Student: The target is the bacterial large ribosomal subunit protein bL21: MEAVVRTGGKQYLIKEGDRILIEKTGSDVGTEIRFDDILMISDNKKILSDPSELKSFKVSAKVLSNDKGKKLKVFKFRRRQNSKTLNGHRQSYQTVEITSISKGKKK

The starting antibody Fv, numbered sequentially along each chain, is: VH: EVQLVESGGGLVKPGGSLRLSCAASGFTFSDYPMSWVRQTPEKRLEWVATINEKGDKTYFPDSVQGRFTISRDNAKNSLYLQMNSLRAEDTAVYYCARAKSLLGRLRFLSWGQGTTVTVSS VL: DIVMTQTPLSLSVTPGQPASISCKSSQSLEEVQGASGLNWYLQKPGQSPQLLIYLTRFLASGVPDRFSGSGSGTDFTLKISRVEAEDVGVYYCLQSNERPLTFGGGTKVEIK

Backbone model:
Amino acid sequence: MEAVVRTGGKQYLIKEGDRILIEKTGSDVGTEIRFDDILMISDNKKILSDPSELKSFKVSAKVLSNDKGKKLKVFKFRRRQNSKTLNGHRQSYQTVEITSISKGKKK
Amino acid sequence: EVQLVESGGGLVKPGGSLRLSCAASGFTFSDYPMSWVRQTPEKRLEWVATINEKGDKTYFPDSVQGRFTISRDNAKNSLYLQMNSLRAEDTAVYYCARAKSLLGRLRFLSWGQGTTVTVSS
Amino acid sequence: DIVMTQTPLSLSVTPGQPASISCKSSQSLEEVQGASGLNWYLQKPGQSPQLLIYLTRFLASGVPDRFSGSGSGTDFTLKISRVEAEDVGVYYCLQSNERPLTFGGGTKVEIK
């Protein structure tokens, strides 16, 4: 099962176990977060894009680390290395791991 | 039900002008980028123009850049294509298309029935 | 401009048999998180084109699961696992990786 989520003004195609670099949230390392802005869910190539159908899904991730700059997106899910310079203007990011994409039942 | 209805096609001489219209219904028009795509007599499909949701950004291939203008009126659920300095190679069926971007990549979700433009002496 | 080349130009298929259509780009279609901006459209006789597949492999709403898309780089494939009568028409690929957006020349699918 795959999803497209929007966070920090950017879109991400993800599946469970993926690690992505997103703009820093208000959540600390080790915290589980939920993506509220789901644009697509794909289950065995079947695609759900209707907002009413998407509301039944939950996308969760765990914050793994705090990071700076954008290098990790260019080099896949590798941790960025800032070995030479502190330019002071690099944006703050977090690496998160997608822990679940699931259809939830309302309780 | 999504509906896109094109109009304004016809026969025109080279160097002439036409304005195409597309009436949209069955969806929130202002939420979608819109495009024009044409199909030549040889059945080739060619992208002609795209306009964003607000109407403040437009895009064209070099073949029509400077000759064609795309616009929209979100209050009237209408899309327009102004075609100037028409050439024989502009002869085609012109489709209005409802577009959407995902991951920065555009797709055409819905197409109208088309309106025929013939440019001939 | 990216040139999209489709093969075959036409094919005749016995109902219930598989079909495969190739689309090759003149330059690599850069992936965004494992997906290229490669669409497939079907134009049935007398109709406007309809979206089948986008981002190489995702089926559009209402499209049967006998359709599938795959590929990367310059080589892309549309497969129909069991061709049915309603699958007759001309299939077009489209690259939306960069402007100008460019279509393949089409592949006509007919029933024997």
């Amino acid at each position: 099962m795959e999803a497209v989520v929007r966070t920090g003004g950017k879109q991400y195609l993800i599946k469970e176990g993926d690690r992505i670099l997103i703009e820093k949230t208000g959540s600390d390392v080790g915290t589980e977060i939920r993506f509220d802005d789901i644009l697509m869910i794909s289950d065995n190539k079947k695609i759900l894009s209707d907002p009413s159908e998407l509301k039944s899904f939950k996308v969760s991730a765990k914050v793994l680390s705090n990071d700076k700059g954008k290098k990790l997106k260019v080099f896949k899910f590798r941790r960025r290395q800032n070995s030479k310079t502190l330019n002071g203007h690099r944006q703050s990011y977090q690496t998160v791991e997608i822990t679940s994409i699931s259809k939830g039942k309302k309780k | 039900e999504v509906q896109l209805v094109e109009s304004g096609g016809g026969l025109v001489k080279p160097g002439g002008s036409l304005r195409l219209s597309c009436a949209a219904s069955g969806f929130t028009f202002s939420d979608y980028p819109m495009s024009w795509v044409r199909q030549t007599p040889e059945k080739r499909l060619e992208w002609v123009a795209t306009i964003n949701e607000k109407g403040d950004k437009t895009y064209f291939p070099d073949s029509v850049q400077g000759r064609f203008t795309i616009s929209r009126d979100n209050a009237k659920n209408s899309l327009y294509l102004q075609m100037n300095s028409l050439r024989a190679e502009d002869t085609a069926v012109y489709y209005c298309a409802r577009a959407k971007s995902l991951l920065g990549r555009l797709r055409f979700l819905s197409w109208g029935q088309g309106t025929t433009v013939t440019v001939s002496s | 401009d990216i040139v999209m080349t489709q093969t075959p130009l036409s094919l005749s298929v016995t109902p219930g048999q598989p079909a495969s259509i190739s689309c090759k780009s003149s330059q690599s279609l850069e992936e965004v998180q494992g997906a290229s901006g490669l669409n497939w459209y079907l134009q049935k006789p007398g109709q406007s084109p309809q979206l089948l597949i986008y981002l190489t492999r995702f089926l559009a709403s209402g499209v049967p699961d006998r359709f599938s898309g795959s590929g990367s780089g310059t080589d892309f494939t549309l497969k129909i696992s069991r061709v049915e009568a309603e699958d007759v028409g001309v299939y077009y690929c489209l690259q939306s990786n960069e402007r100008p957006l460019t279509f393949g020349g089409g592949t006509k699918v007919e029933i024997k």

Tutor: Every structure and binding outcome here comes from a model, and none is measured.

Student: With isoleucine in place of heavy-chain Leu109, does the binder attach better?

Tutor: Yes, it is predicted to attach far better, and this becomes the working design. Neither side chain at this CDR-H3 position keeps contact with the target, so contacts don't explain the gain. Isoleucine branches closer to the backbone and might steady the loop.

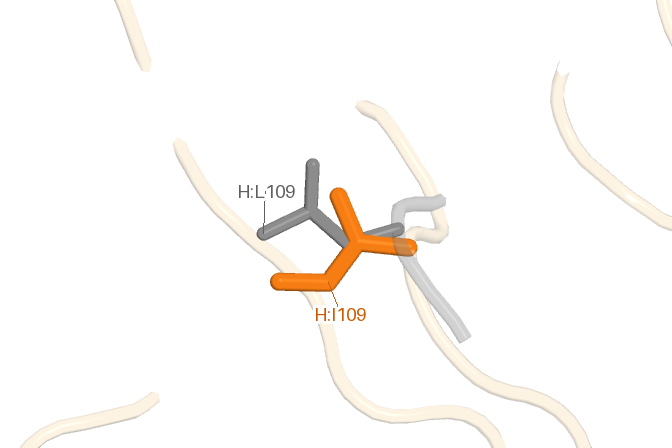
Isoleucine in place of heavy-chain Leu109, with old side chains gray, new ones orange and target residues blue, though none is close enough to draw here. The close-ups each come from a single predicted structure, whose polar contacts are dashed; only those that persist from model to model count as bonds in the text.

Student: What does tryptophan in place of light-chain Gln33 do to affinity?

Tutor: It sharply lowers predicted affinity, so glutamine stays. This CDR-L1 residue rests against the target's Leu13, whereas the variant cannot be placed reliably on the target. The large, rigid ring may be hard to fit where a flexible side chain sits.

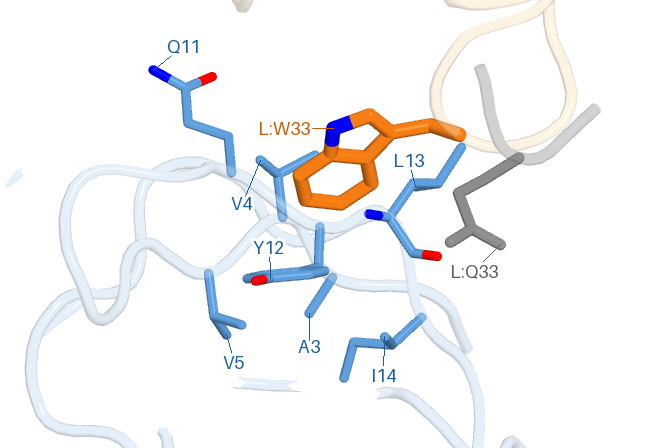
Tryptophan in place of light-chain Gln33, overlaid on the earlier pose near target Val4, Tyr12 and Leu13.

Student: Does asparagine in place of light-chain Arg57 enhance binding?

Tutor: No, it greatly reduces predicted binding and is dropped. Arg57, in CDR-L2, forms a salt bridge with the target's Glu2. Asparagine has neither the charge nor the reach, which probably explains why no dependable pose emerges.

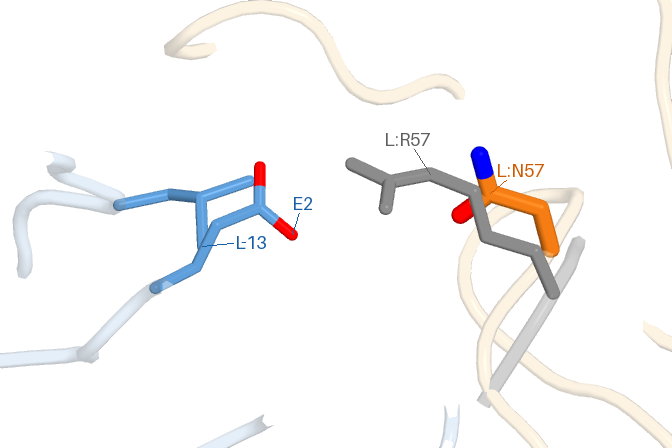
Asparagine in place of light-chain Arg57, with target Glu2 and Leu13.

Student: Is attachment better with asparagine in place of heavy-chain Tyr59?

Tutor: No, it is modelled about as before, and tyrosine stays. This CDR-H2 position has no lasting target contact with either residue, so removing the ring apparently costs the interface nothing.

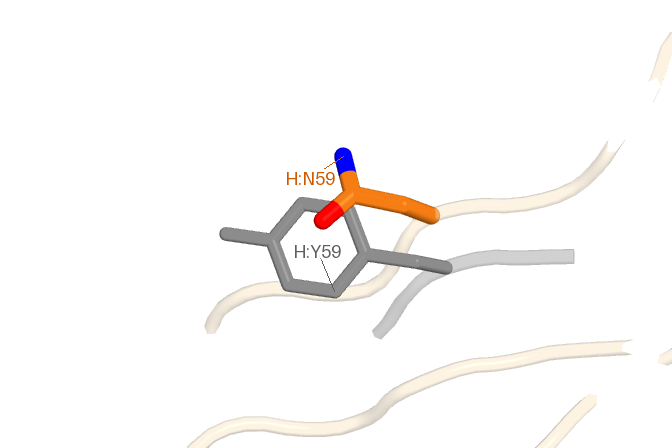
Asparagine in place of heavy-chain Tyr59, with no target residue close enough to show.

Student: How does glutamine in place of light-chain Leu59 affect affinity?

Tutor: Predicted affinity holds steady, and we keep leucine. Both side chains at this CDR-L2 position only graze the target's Lys45 and Ile47. Such a marginal contact seems to accept a polar group as readily as a hydrophobic one.

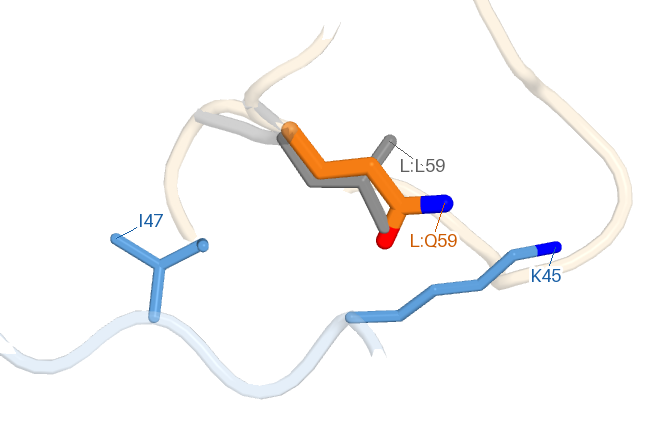
Glutamine in place of light-chain Leu59, with target Lys45 and Ile47.

Student: Does the variant with aspartate in place of light-chain Glu31 enhance binding?

Tutor: Yes, it enhances predicted binding and becomes the working design. The edit keeps the negative charge and shortens this CDR-L1 side chain by one carbon. Neither residue consistently touches the target, so the contacts offer no explanation.

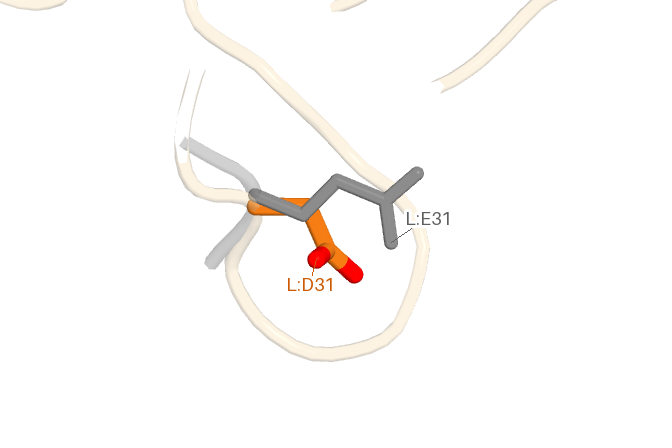
Aspartate in place of light-chain Glu31, with no target residue near enough to draw.

Student: Next door, does isoleucine in place of light-chain Val32 make the binder attach better?

Tutor: No, predicted attachment is about the same, so valine remains. It brushes the target's Leu13, and isoleucine does likewise. Both suit a hydrophobic neighbor, but the extra carbon makes no closer contact here.

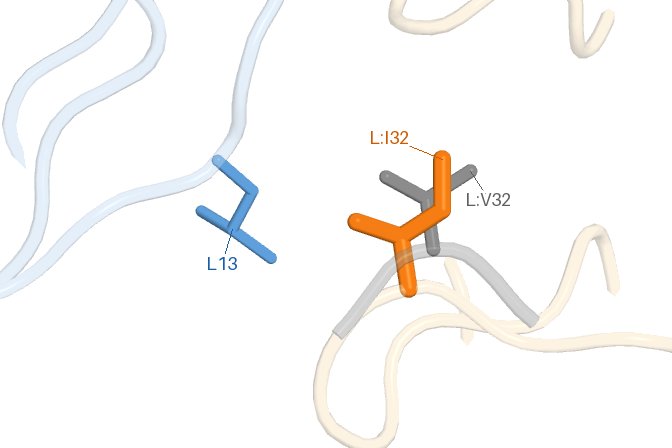
Isoleucine in place of light-chain Val32, with target Leu13.

Student: What happens to affinity with isoleucine in place of heavy-chain Lys100?

Tutor: Computed affinity falls steeply, and lysine stays. This CDR-H3 residue lightly touches the target's Ser49. Isoleucine loses that contact, and a backbone hydrogen bond between light-chain Asp65 and the target's Lys45 also disappears. Those losses look small for such a drop, so the lysine's length or charge may also help position the loop.

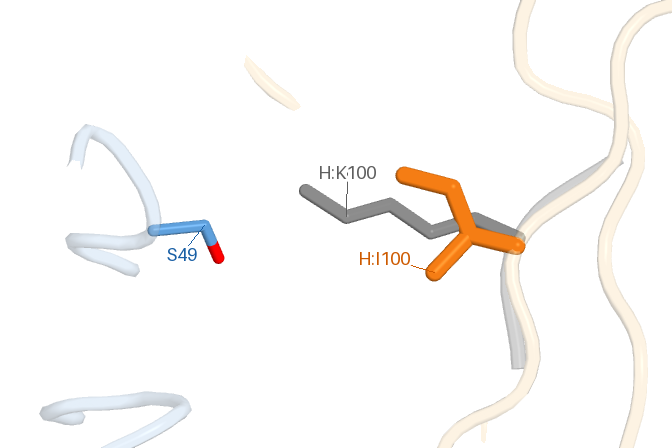
Isoleucine in place of heavy-chain Lys100, with target Ser49.

Student: Is binding enhanced by isoleucine in place of light-chain Val32 together with aspartate in place of light-chain Asn97?

Tutor: Yes, predicted binding improves, and both edits join the working design. Ile32 now sits firmly against the target's Leu13, while light-chain Gln33 trades a hydrogen bond to that leucine's backbone for one to the target's Asp18. Position 97, in CDR-L3, makes no steady contact before or after. Since Ile32 alone changes little, Asp97 appears to matter indirectly, either by itself or in partnership with it.

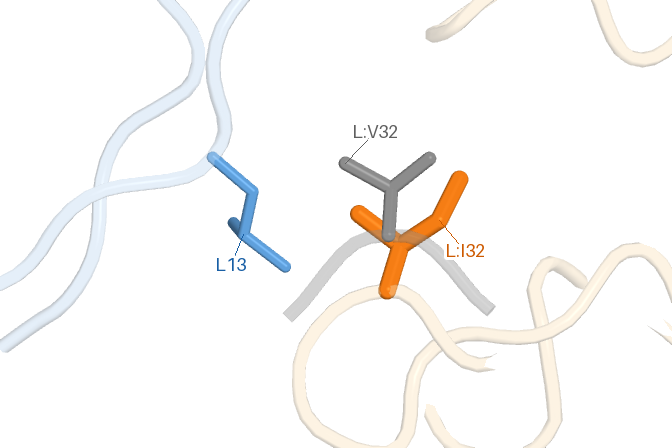
Isoleucine in place of light-chain Val32 in the double variant, with target Leu13.

Student: Does the binder attach better with aspartate in place of heavy-chain Gly104?

Tutor: No, about as before in the model, so glycine is retained. Either residue at this CDR-H3 position just skims the target's Gln11, suggesting that the new charge finds no partner. Light-chain Gln33 regains its hydrogen bond to the backbone of the target's Leu13, without evident benefit.

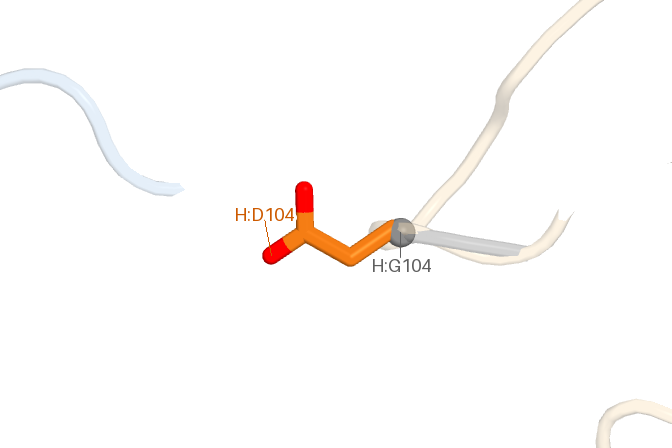
Aspartate in place of heavy-chain Gly104, with no target residue drawn.

Student: What do tryptophan in place of light-chain Gln33 and asparagine in place of light-chain Phe58 do to affinity?

Tutor: They lower predicted affinity greatly, and neither is kept. Phe58, in CDR-L2, covers the target's Leu13, Met40, Ser42 and Ile47, while Asn58 only grazes the target's Ser49. The binder shifts, and Trp33 takes over that patch, also reaching the target's Ala3 and Val4 and hydrogen-bonding to its Glu2.

New hydrogen bonds link heavy-chain Ser101 to target Gln11 and light-chain Tyr54 to target Ser49, and light-chain Leu55 meets target Met40. But light-chain Arg57 loses its salt bridge, Gln33's bond to target Asp18 is gone, and heavy-chain Leu103 leaves target Tyr12. The new contacts apparently cannot make up for the old arrangement.

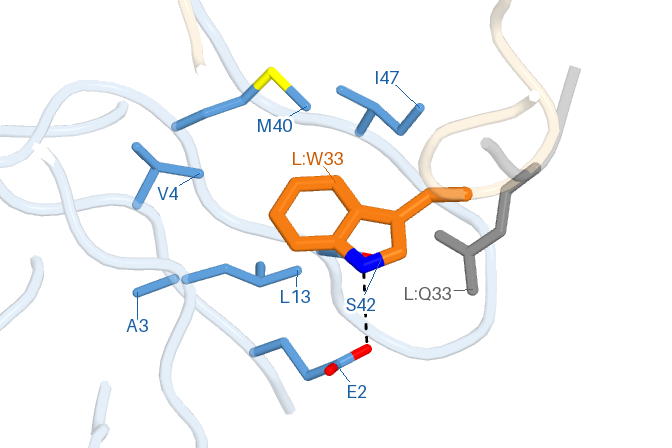
Tryptophan in place of light-chain Gln33, with the old binder overlaid on the new pose, near target Glu2, Leu13, Met40 and Ile47.

Student: Does tyrosine in place of heavy-chain Leu103 enhance binding?

Tutor: No, modelled binding is much reduced, so leucine stays. This CDR-H3 residue nestles among the target's Val4, Gln11, Tyr12 and Leu13, with a backbone hydrogen bond to Gln11. The tyrosine variant has no trustworthy pose, perhaps because its longer, hydroxyl-tipped ring fits poorly in a space that suits leucine.

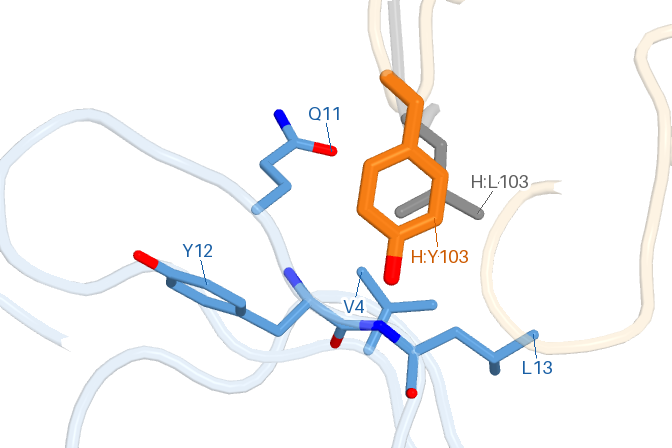
Tyrosine in place of heavy-chain Leu103, overlaid on the earlier pose with target Val4, Gln11, Tyr12 and Leu13.

Student: With tryptophan in place of light-chain Ile32 and isoleucine in place of light-chain Phe58, is attachment better?

Tutor: No, it is expected to be far weaker, and both are discarded. Both original residues lean on the target's Leu13, and the variant's placement is uncertain. Tryptophan may crowd that spot while isoleucine covers less of the patch beside it, but their effects cannot be separated.

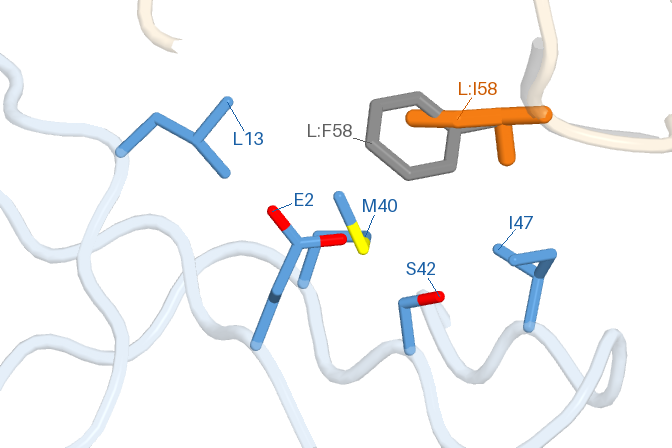
Isoleucine in place of light-chain Phe58, overlaid on the earlier pose with target Leu13, Met40, Ser42 and Ile47.

Student: How does affinity respond to serine in place of heavy-chain Arg107 plus alanine in place of light-chain Phe58?

Tutor: Predicted affinity drops heavily, and the working design stands. Again no reliable pose forms. Arg107, in CDR-H3, has no steady target contact, whereas alanine removes the ring that covers the hydrophobic patch. That makes Ala58 the likelier cause, though the serine could contribute.

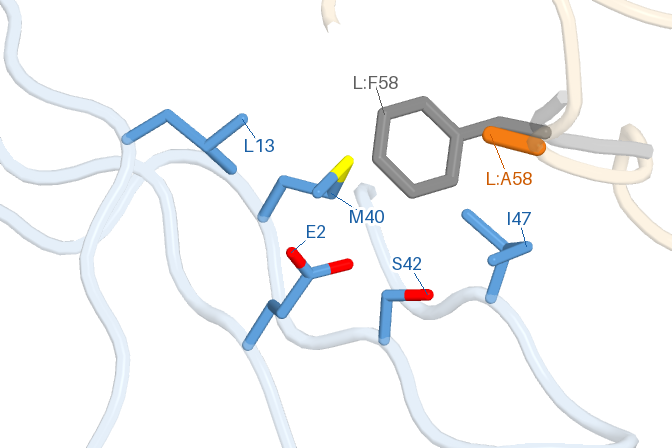
Alanine in place of light-chain Phe58, with target Leu13, Met40, Ser42 and Ile47.

Student: Does leucine in place of light-chain Phe58, on its own, enhance binding?

Tutor: No, it reduces predicted binding severely, and phenylalanine remains. The pose moves, and leucine keeps contact with the target's Ile47 but loses its Leu13, Met40 and Ser42. This single edit suggests that being hydrophobic is not enough: the patch seems to need a broad, flat ring.

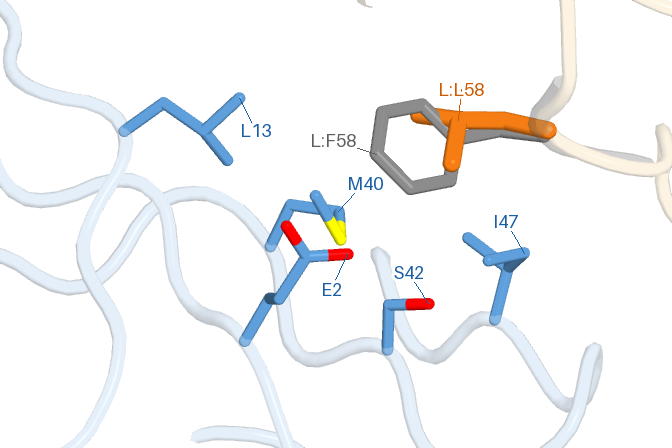
Leucine in place of light-chain Phe58, with target Leu13, Met40, Ser42 and Ile47.

Student: Does the binder attach better with tryptophan in place of light-chain Phe58 and phenylalanine in place of light-chain Leu59?

Tutor: No, it is predicted to attach less well, and neither edit is carried forward. Trp58 holds the target's Leu13, Met40 and Ile47, gaining its Val4 but losing its Ser42. Phe59 presses on the target's Lys45, which leucine only brushes. The loss is milder than in the other variants at position 58, consistent with a preference for an aromatic ring, though either edit could cause it.

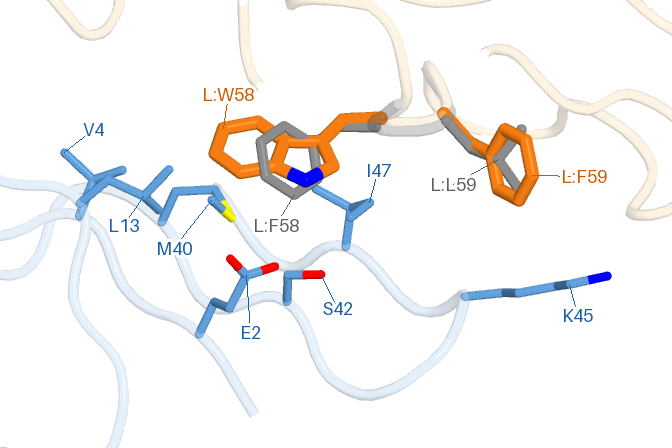
Tryptophan and phenylalanine in place of light-chain Phe58 and Leu59, with target Val4, Leu13, Met40, Lys45 and Ile47.

Student: What does asparagine in place of heavy-chain Leu103 do to affinity?

Tutor: It lowers computed affinity drastically, so leucine is kept. Its snug contact with the target's Val4, Gln11, Tyr12 and Leu13 gives way to an uncertain pose. Asparagine is similar in size but polar. Taken with the tyrosine result, this suggests that the site needs both moderate size and hydrophobicity.

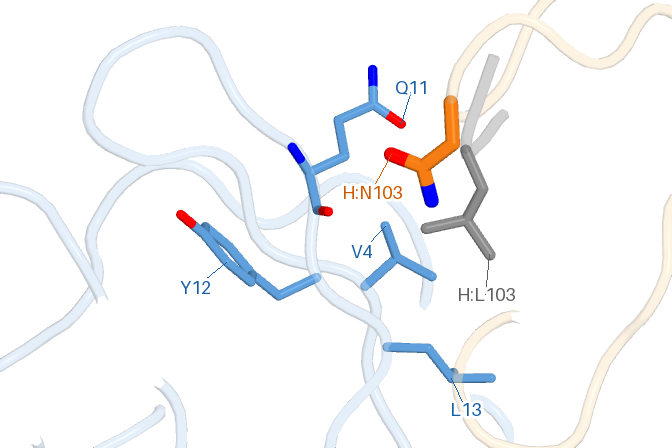
Asparagine in place of heavy-chain Leu103, overlaid on the earlier pose with target Val4, Gln11, Tyr12 and Leu13.

Student: Which design is best overall?

Tutor: The one carrying heavy-chain Ile109 and light-chain Asp31, Ile32 and Asp97. It is predicted to bind far better than the starting antibody, with a confidently modelled interface. Its sequence is: VH: EVQLVESGGGLVKPGGSLRLSCAASGFTFSDYPMSWVRQTPEKRLEWVATINEKGDKTYFPDSVQGRFTISRDNAKNSLYLQMNSLRAEDTAVYYCARAKSLLGRLRFISWGQGTTVTVSS VL: DIVMTQTPLSLSVTPGQPASISCKSSQSLEDIQGASGLNWYLQKPGQSPQLLIYLTRFLASGVPDRFSGSGSGTDFTLKISRVEAEDVGVYYCLQSDERPLTFGGGTKVEIK

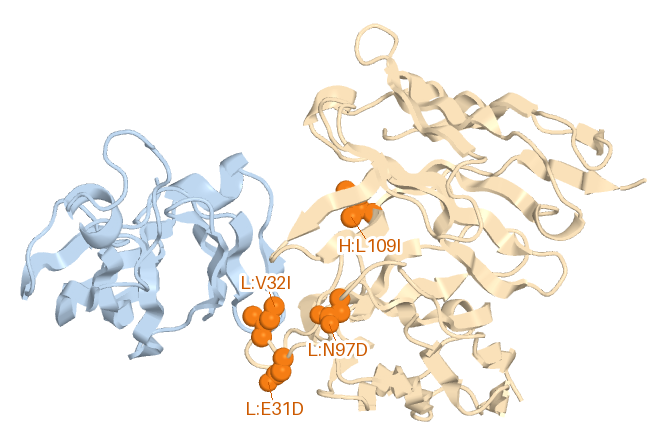
The final complex, with the target pale blue, the binder pale orange and side chains that differ from the start as orange spheres.

Student: So what does this target want from a binder?

Tutor: The predictions favor close hydrophobic coverage of the target's strands. Light-chain position 58 does best as phenylalanine, spanning the target's Leu13, Met40, Ser42 and Ile47. Heavy-chain position 103 does best as leucine, among the target's Val4, Gln11, Tyr12 and Leu13. Heavy-chain Leu102 covers the target's Val4, Leu39 and Met40, though no variant tests it, and light-chain Ile32 adds contact with the target's Leu13.

Around that core, the predictions favor light-chain Arg57 opposite the target's Glu2, light-chain Gln33 within hydrogen-bonding reach of the target's Asp18, and lysine at heavy-chain position 100. The framework's light-chain Asp65 adds a backbone hydrogen bond with the target's Lys45.

They argue against smaller side chains at light-chain 58, polar or bulky ones at heavy-chain 103, tryptophan at light-chain 33, and giving up the salt bridge. The predicted gains all involve modest edits outside the direct contacts, so they favor keeping the core intact while tuning the loops around it.